# Mutations in a nanobody directed at a bacterial DeoR-type helix-turn-helix protein

An arginine, the first of an adjacent pair in a helix, marks the site considered here on a bacterial HTH DeoR-type domain-containing protein. The binder was a 120-residue nanobody (VHH). All structures and binding effects described below were computed, and none was measured.

Target sequence: MDMTVWLEYFVEGLTAQLAEVRERGEQAIRRDMLVKEHMLSDRQARALAHILEHGSLTIKDFEGLCPDVNRRSLQRDLKTMVDLGLIVTEGETHQLCYRLAEGN

Starting nanobody sequence: DVQLVESGGGLVQPGGSLRLSCAASGDISSFNEMGWYRQAPGKQRELVATINSRGNTDYADSVKGRFTISRDNAKNTVYLQMNSLRPEDTAVYYCNAAEYDDYDYNTDYWGQGTLVTVSS

The two are predicted to dock like this:
């Protein structure tokens, strides 16, 4: 019986699990650095976390993260993040979403 | 078609009070948010106060503690109570109603504006 194949399978599985843990840790550190660098509010940090995890954010997503906050306030939060160069808009009016800007 | 008509503007002395009214032609409970904006000459229009369909309010820092937004669904009217008025509150005040989609698109309806002048 060739034990080398089983050992390679085991190491490959362990490597995948460790890569997943490392990626989650790297995202948390990246989020915390960007929040501190740009002095983001708690709401803006929630928006950033969503973007890092899912790749994009709509205003509907943001309302779900902050259900007691008026949309105008949430739109202002996102505009500030765009003005800082942290995120960019993508798409047109009825498809508009927000993504992390290049270089972050 | 939605029409918004502001009233209650005028000339008032510093420290005085005014109440602005915004009467809507349609049912105001159907809007996601209503509010008041103002524009002084040569300046950009700025948010003053908003109220959403759940009753949550938001205010510009410059007016907190002095201005109160409210709504009366039975009268289809939104109010702005302005107390302790200052010369820097001088502006044309606009009523706004907004309908939202799932994206960053708002359909906004605006009134004609009502002038508020705060001067001795």

Residues are numbered sequentially along each chain, not by an antibody convention. Mutations were always in the nanobody, and each variant was compared with its parent, the best design up to that point. The starting design had no reliably modelled binding position.

## Asn106Arg

Asn106Arg, in CDR3, came out behind in the prediction. Neither sequence settled convincingly on the target, so no contacts could explain the difference, and the starting design remained the parent.

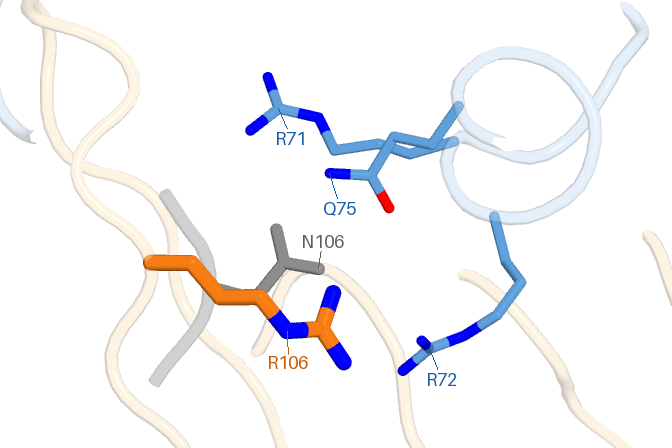
Asn106Arg beside target Arg71, Arg72 and Gln75, with the old side chain in gray, the new one in orange and target residues in blue. The close-ups each come from a single predicted structure, whose polar contacts are dashed; only those that persist from model to model count as bonds in the text.

## Asn106Asp

Asn106Asp was predicted to improve binding and was carried forward. The nanobody now took up a defined position, in which Asp106 formed salt bridges with target Arg71 and Arg72 and a hydrogen bond with Gln75. Aspartate is nearly the size of asparagine but negatively charged, so attraction to the arginines was the likely cause. Repulsion from them would also account for the preceding result.

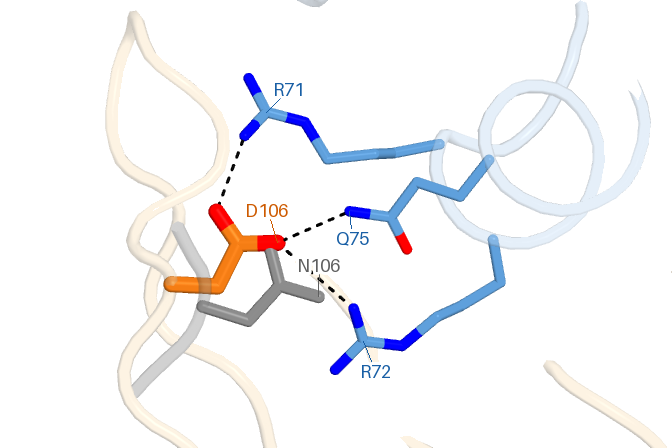
Asn106Asp with target Arg71, Arg72 and Gln75.

## Tyr103Asn and Tyr105His

Together, Tyr103Asn and Tyr105His in CDR3 gave a predicted gain, and both were kept. Tyr103 had rested against target His94; Asn103 lay against His94 and Gln95 and made a main-chain hydrogen bond with the backbone of Leu96. Tyr105 had contacted target Thr93, whereas His105 leaned on Glu92 and hydrogen-bonded to the backbone of Glu92 and His94.

Elsewhere, nanobody Asp58 gained contacts with target Asn70 and Ser73, while nanobody Glu33 and Arg54 lost hydrogen bonds to Asn70 and the Pro67 backbone, respectively. Smaller polar residues may have let CDR3 approach the main chain of the target loop, although the individual contributions were not separated.

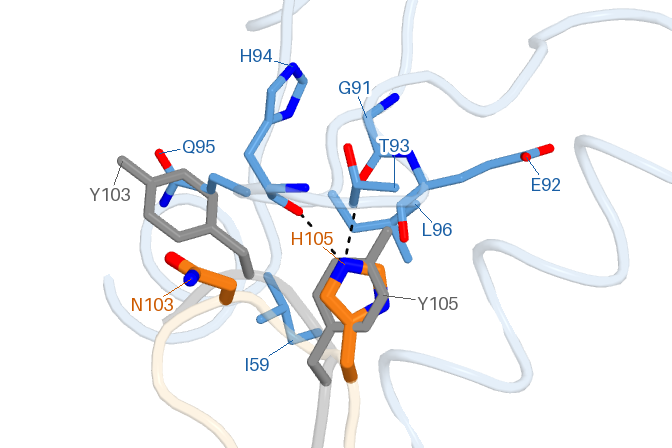
Tyr103Asn and Tyr105His with the target loop from Gly91 to Leu96.

## Asn103Thr and Asp104Met

The combination of Asn103Thr and Asp104Met was expected to reduce affinity and was discarded. Thr103 only grazed target His94 and Gln95, and the backbone bond to Leu96 was gone. Asp104 had sat against target Ile59 and Leu96 and hydrogen-bonded to Gln75; Met104 lay against Thr93 instead. New salt bridges, from nanobody Asp58 to target Arg76 and from Asp102 to Arg71, apparently did not compensate for the rearranged loop.

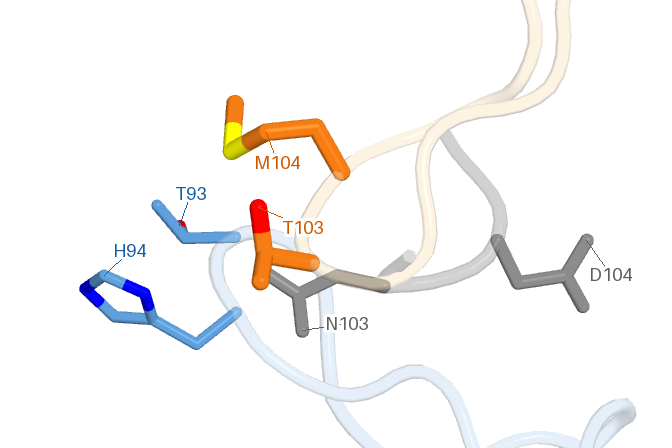
Asn103Thr and Asp104Met near target Thr93 and His94, with the parent laid onto the variant's pose.

## Glu33Asp and Tyr59Leu

A large predicted loss followed Glu33Asp in CDR1 and Tyr59Leu in CDR2, and neither was retained. Like the glutamate, Asp33 contacted target Asn70 and Arg72 and hydrogen-bonded to the backbone of Arg71 and Arg72. Nanobody residue 59 remained marginal to target Arg76. Nanobody Asp58, however, exchanged Asn70 for salt bridges with Arg43 and Arg76, and Asn103 left Gln95. A shorter side chain at 33 may have pulled the nanobody out of position, but the local contacts did not explain the size of the effect.

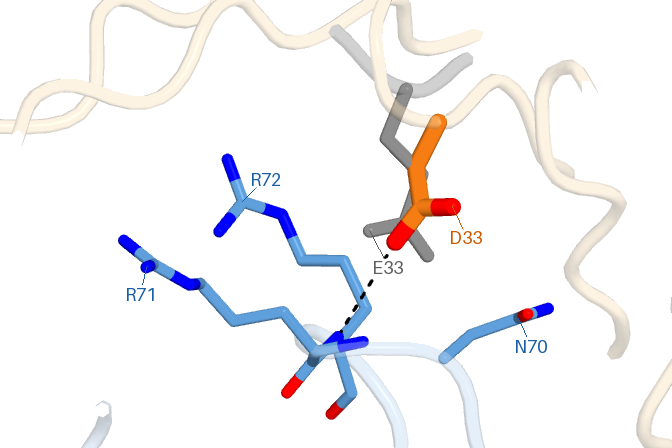
Glu33Asp with target Asn70, Arg71 and Arg72.

## Asp58Gly

With Asp58Gly in CDR2, the design came out ahead in the prediction and became the parent. Asp58 had pressed against target Val69, Asn70 and Ser73, hydrogen-bonding to the Asn70 backbone and to Ser73. Gly58 hardly reached Asn70 or Ser73, so the contacts alone did not account for the result. Possibly the cost of stripping water from the carboxylate had outweighed its bonds.

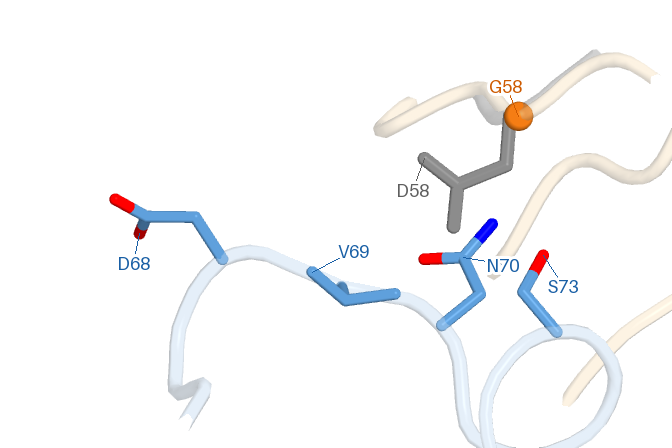
Asp58Gly with target Asp68, Val69, Asn70 and Ser73.

## Asn52Ser

Asn52Ser in CDR2 left predicted binding essentially unchanged and was not adopted. Asn52 had nestled against target Asn70 and hydrogen-bonded to it, while the shorter serine made only a glancing contact. That bond therefore seemed dispensable, at least with a small polar replacement.

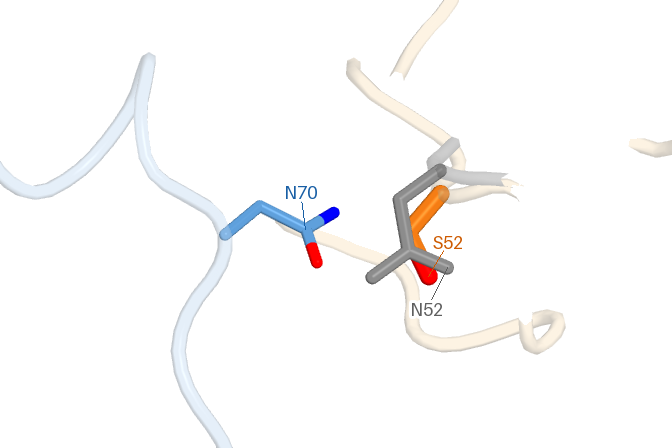
Asn52Ser with target Asn70.

## Gly58Asp, His105Glu and Asp106Leu

Gly58Asp, His105Glu and Asp106Leu together were predicted to impair binding severely and were dropped. The variant could no longer be placed reliably on the target. It reversed the favorable mutation at 58, replaced the histidine that bonded to the target loop with an acid near Glu92, and removed the charge that paired with Arg71 and Arg72. Any of these could have contributed.

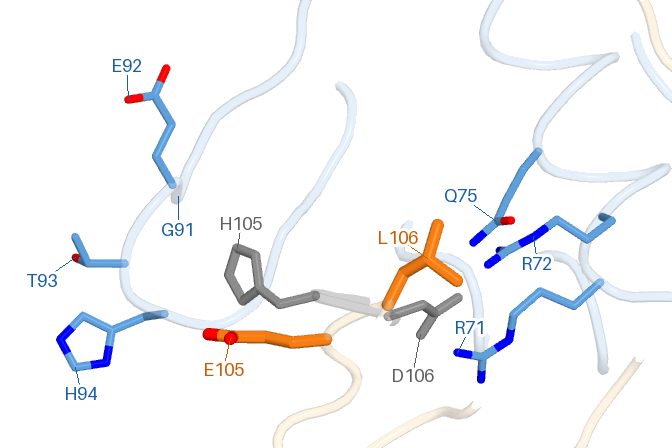
His105Glu and Asp106Leu near target Arg71, Arg72, Gln75 and Gly91 to His94, with the variant laid onto the parent's pose.

## Tyr100Asp and Asn103Leu

The CDR3 pair Tyr100Asp and Asn103Leu fell far behind in the prediction, and the parent stood. Tyr100 had lain against target Arg71, which Asp100 scarcely reached. Leu103 kept contact with His94 but lost Gln95 and the backbone bond to Leu96. The intervening residues also let go: Asp101 of target Arg71 and Asp102 of Lys60, as did Asp104 of Gln75. An aromatic ring offers arginine a broad surface that a short acid cannot, which may have mattered, though the mutation at 103 was also a candidate.

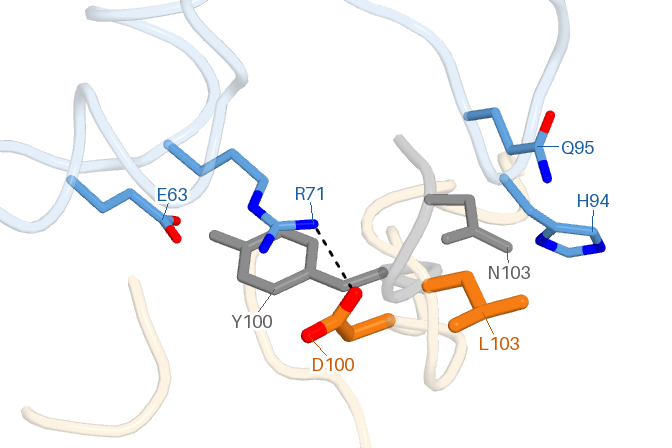
Tyr100Asp and Asn103Leu with target Glu63, Arg71, His94 and Gln95.

## Tyr59Gly

Tyr59Gly made no appreciable difference to predicted affinity and was not carried forward. The tyrosine had only brushed target Arg76, and Gly59 formed a backbone hydrogen bond with it. The ring thus appeared to contribute little, pointing indirectly to Glu33Asp as the more costly half of the earlier pair.

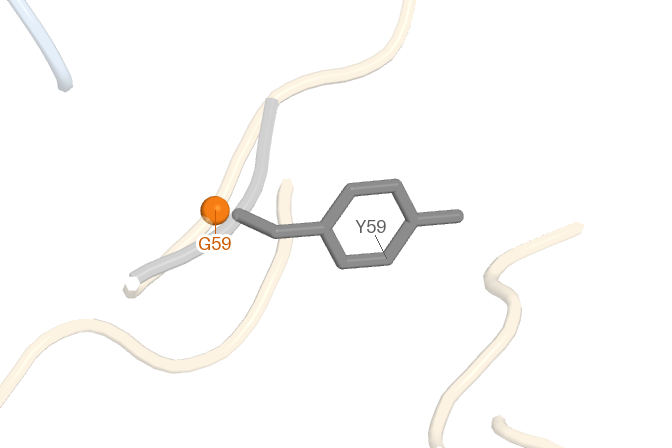
Tyr59Gly, with no target residue close enough to be drawn.

## Glu33Asn

Glu33Asn alone was expected to hurt binding greatly, so the glutamate stayed. Glu33 had contacted target Asn70 and Arg72 and bonded to the backbone of Arg71 and Arg72; with asparagine, no dependable binding position emerged. Backbone NH groups near the start of a helix are good partners for a carboxylate. Asparagine lacks both the charge and the reach of glutamate, and the aspartate variant suggested that charge alone was insufficient.

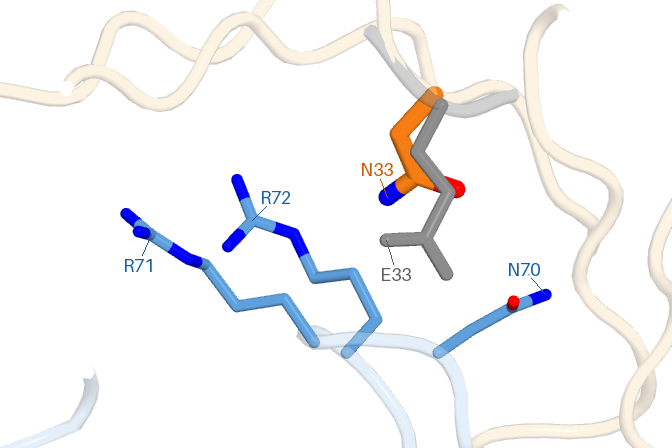
Glu33Asn near target Asn70, Arg71 and Arg72, with the variant laid onto the parent's pose.

## Asn103Asp

The prediction for Asn103Asp was about level with the parent, which was retained. Asp103 preserved the contacts with target His94 and Gln95 and the backbone bond to Leu96. Shape therefore seemed to matter more than charge here: asparagine and aspartate supported this main-chain pairing, whereas the designs carrying tyrosine, threonine or leucine lacked it.

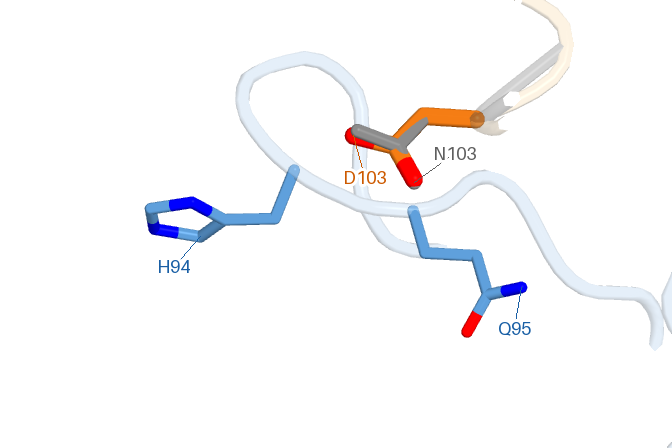
Asn103Asp with target His94 and Gln95.

## Asn52Leu

Asn52Leu produced a large predicted loss and was set aside. The close, hydrogen-bonded contact with target Asn70 gave way to a complex with no well-defined arrangement. Since serine had been tolerated without that bond, the likelier problem was a bulkier, nonpolar group beside the polar Asn70.

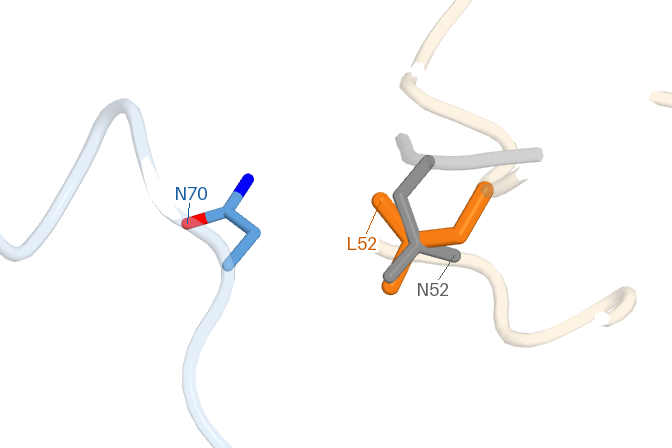
Asn52Leu with target Asn70.

## Arg54Ser, Glu99Leu and Asp104Gly

Arg54Ser, Glu99Leu and Asp104Gly were jointly expected to enhance affinity, and all were carried forward. Arg54 in CDR2 had skimmed target Pro67, and Ser54 made no persistent contact; nor did either residue at 99 in CDR3. Gly104 gave up the hydrogen bond to target Gln75 and only lightly touched Ile59 and Leu96. Meanwhile, nanobody Asn56 gained hydrogen bonds to target Asn70 and the Asp68 backbone. The benefit may have been indirect, through a better seating of the loops, and could not be assigned to one mutation.

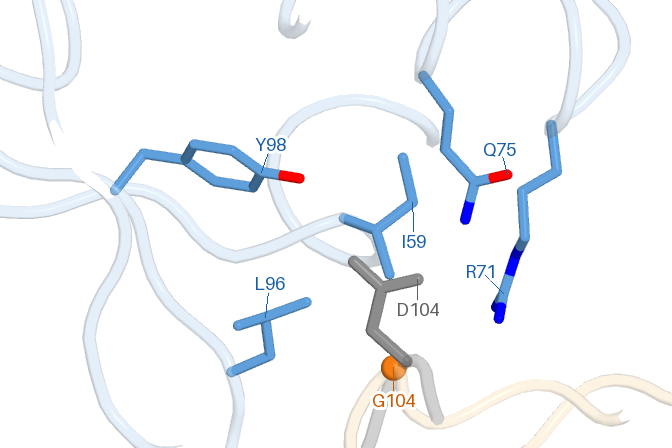
Asp104Gly with target Ile59, Arg71, Gln75, Leu96 and Tyr98.

## Ile51Thr and Asp106Tyr

Ile51Thr with Asp106Tyr was predicted to impair binding sharply, and the parent was kept. No trustworthy placement was found for the variant. Ile51 in CDR2 had been peripheral to target Asn70, whereas Asp106 had engaged Arg71, Arg72 and Gln75. Losing the acid was the more plausible cause, consistent with every other residue tried at 106, although an effect of Thr51 on the nanobody's fold was not excluded.

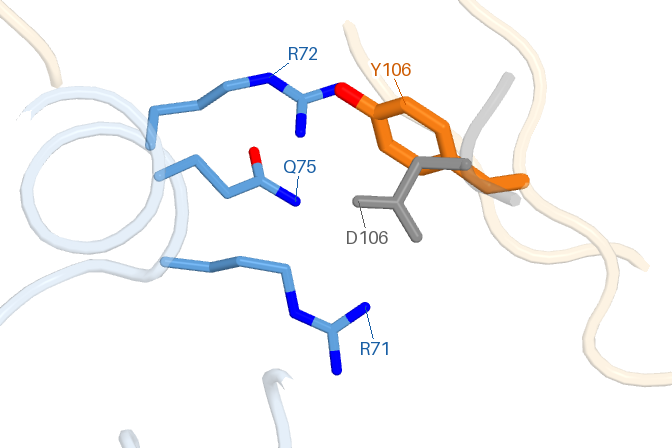
Asp106Tyr near target Arg71, Arg72 and Gln75, with the variant laid onto the parent's pose.

## Glu33His, Thr57His and Tyr100Asp

The variant combining Glu33His, Thr57His and Tyr100Asp came out far behind in the prediction and was not kept. It too lacked a defined position on the target. Thr57 in CDR2 had made little contact with target Asn70, but Glu33 had bonded to the backbone of Arg71 and Arg72, and Tyr100 had rested on Arg71. Given the Glu33Asn result, removal of the glutamate might have been enough by itself.

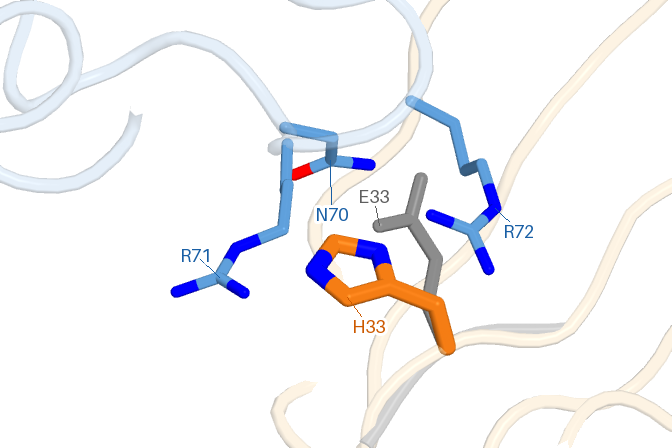
Glu33His near target Asn70, Arg71 and Arg72, with the variant laid onto the parent's pose.

## The resulting design and what the predictions favored

The best design carried Arg54Ser, Asp58Gly, Glu99Leu, Tyr103Asn, Asp104Gly, Tyr105His and Asn106Asp. It was far ahead of the starting nanobody in predicted binding, with a confidently modelled interface.

Final nanobody sequence: DVQLVESGGGLVQPGGSLRLSCAASGDISSFNEMGWYRQAPGKQRELVATINSSGNTGYADSVKGRFTISRDNAKNTVYLQMNSLRPEDTAVYYCNAALYDDNGHDTDYWGQGTLVTVSS

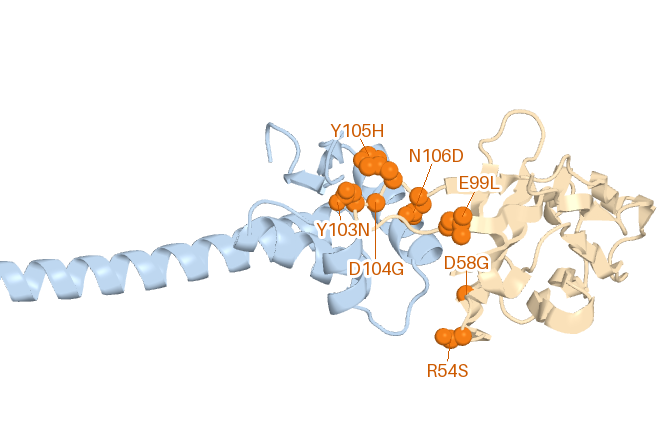
The final complex, with the target in pale blue, the nanobody in pale orange and the side chains that differ from the start as orange spheres.

Above all, the predictions favored well-placed acids around target Arg71 and Arg72: aspartate at nanobody position 106 for their side chains, and glutamate at 33 for their backbone. In the final model, nanobody Tyr100 and the Asp101 backbone also engaged Arg71, Asp108 paired with Arg72, and Asp102 with Lys60. Framework residues Leu47 and Gln44 extended the interface to target Arg76 and Lys79.

Along the target loop from Gly91 to Leu96, the favored designs bonded to the main chain, using asparagine or aspartate at 103 and histidine at 105. Around target Asn70, they used small polar residues, namely Thr50, Asn56 and asparagine or serine at 52. Glycine was preferred to aspartate at 58 and accommodated at 104, while the side chain at 59 appeared dispensable.

The predictions argued against a positive or uncharged residue at 106, a shorter or uncharged one at 33, and nonpolar bulk at 52. Aspartate at 100 and threonine or leucine at 103 were also disfavored, although these were examined only alongside other mutations.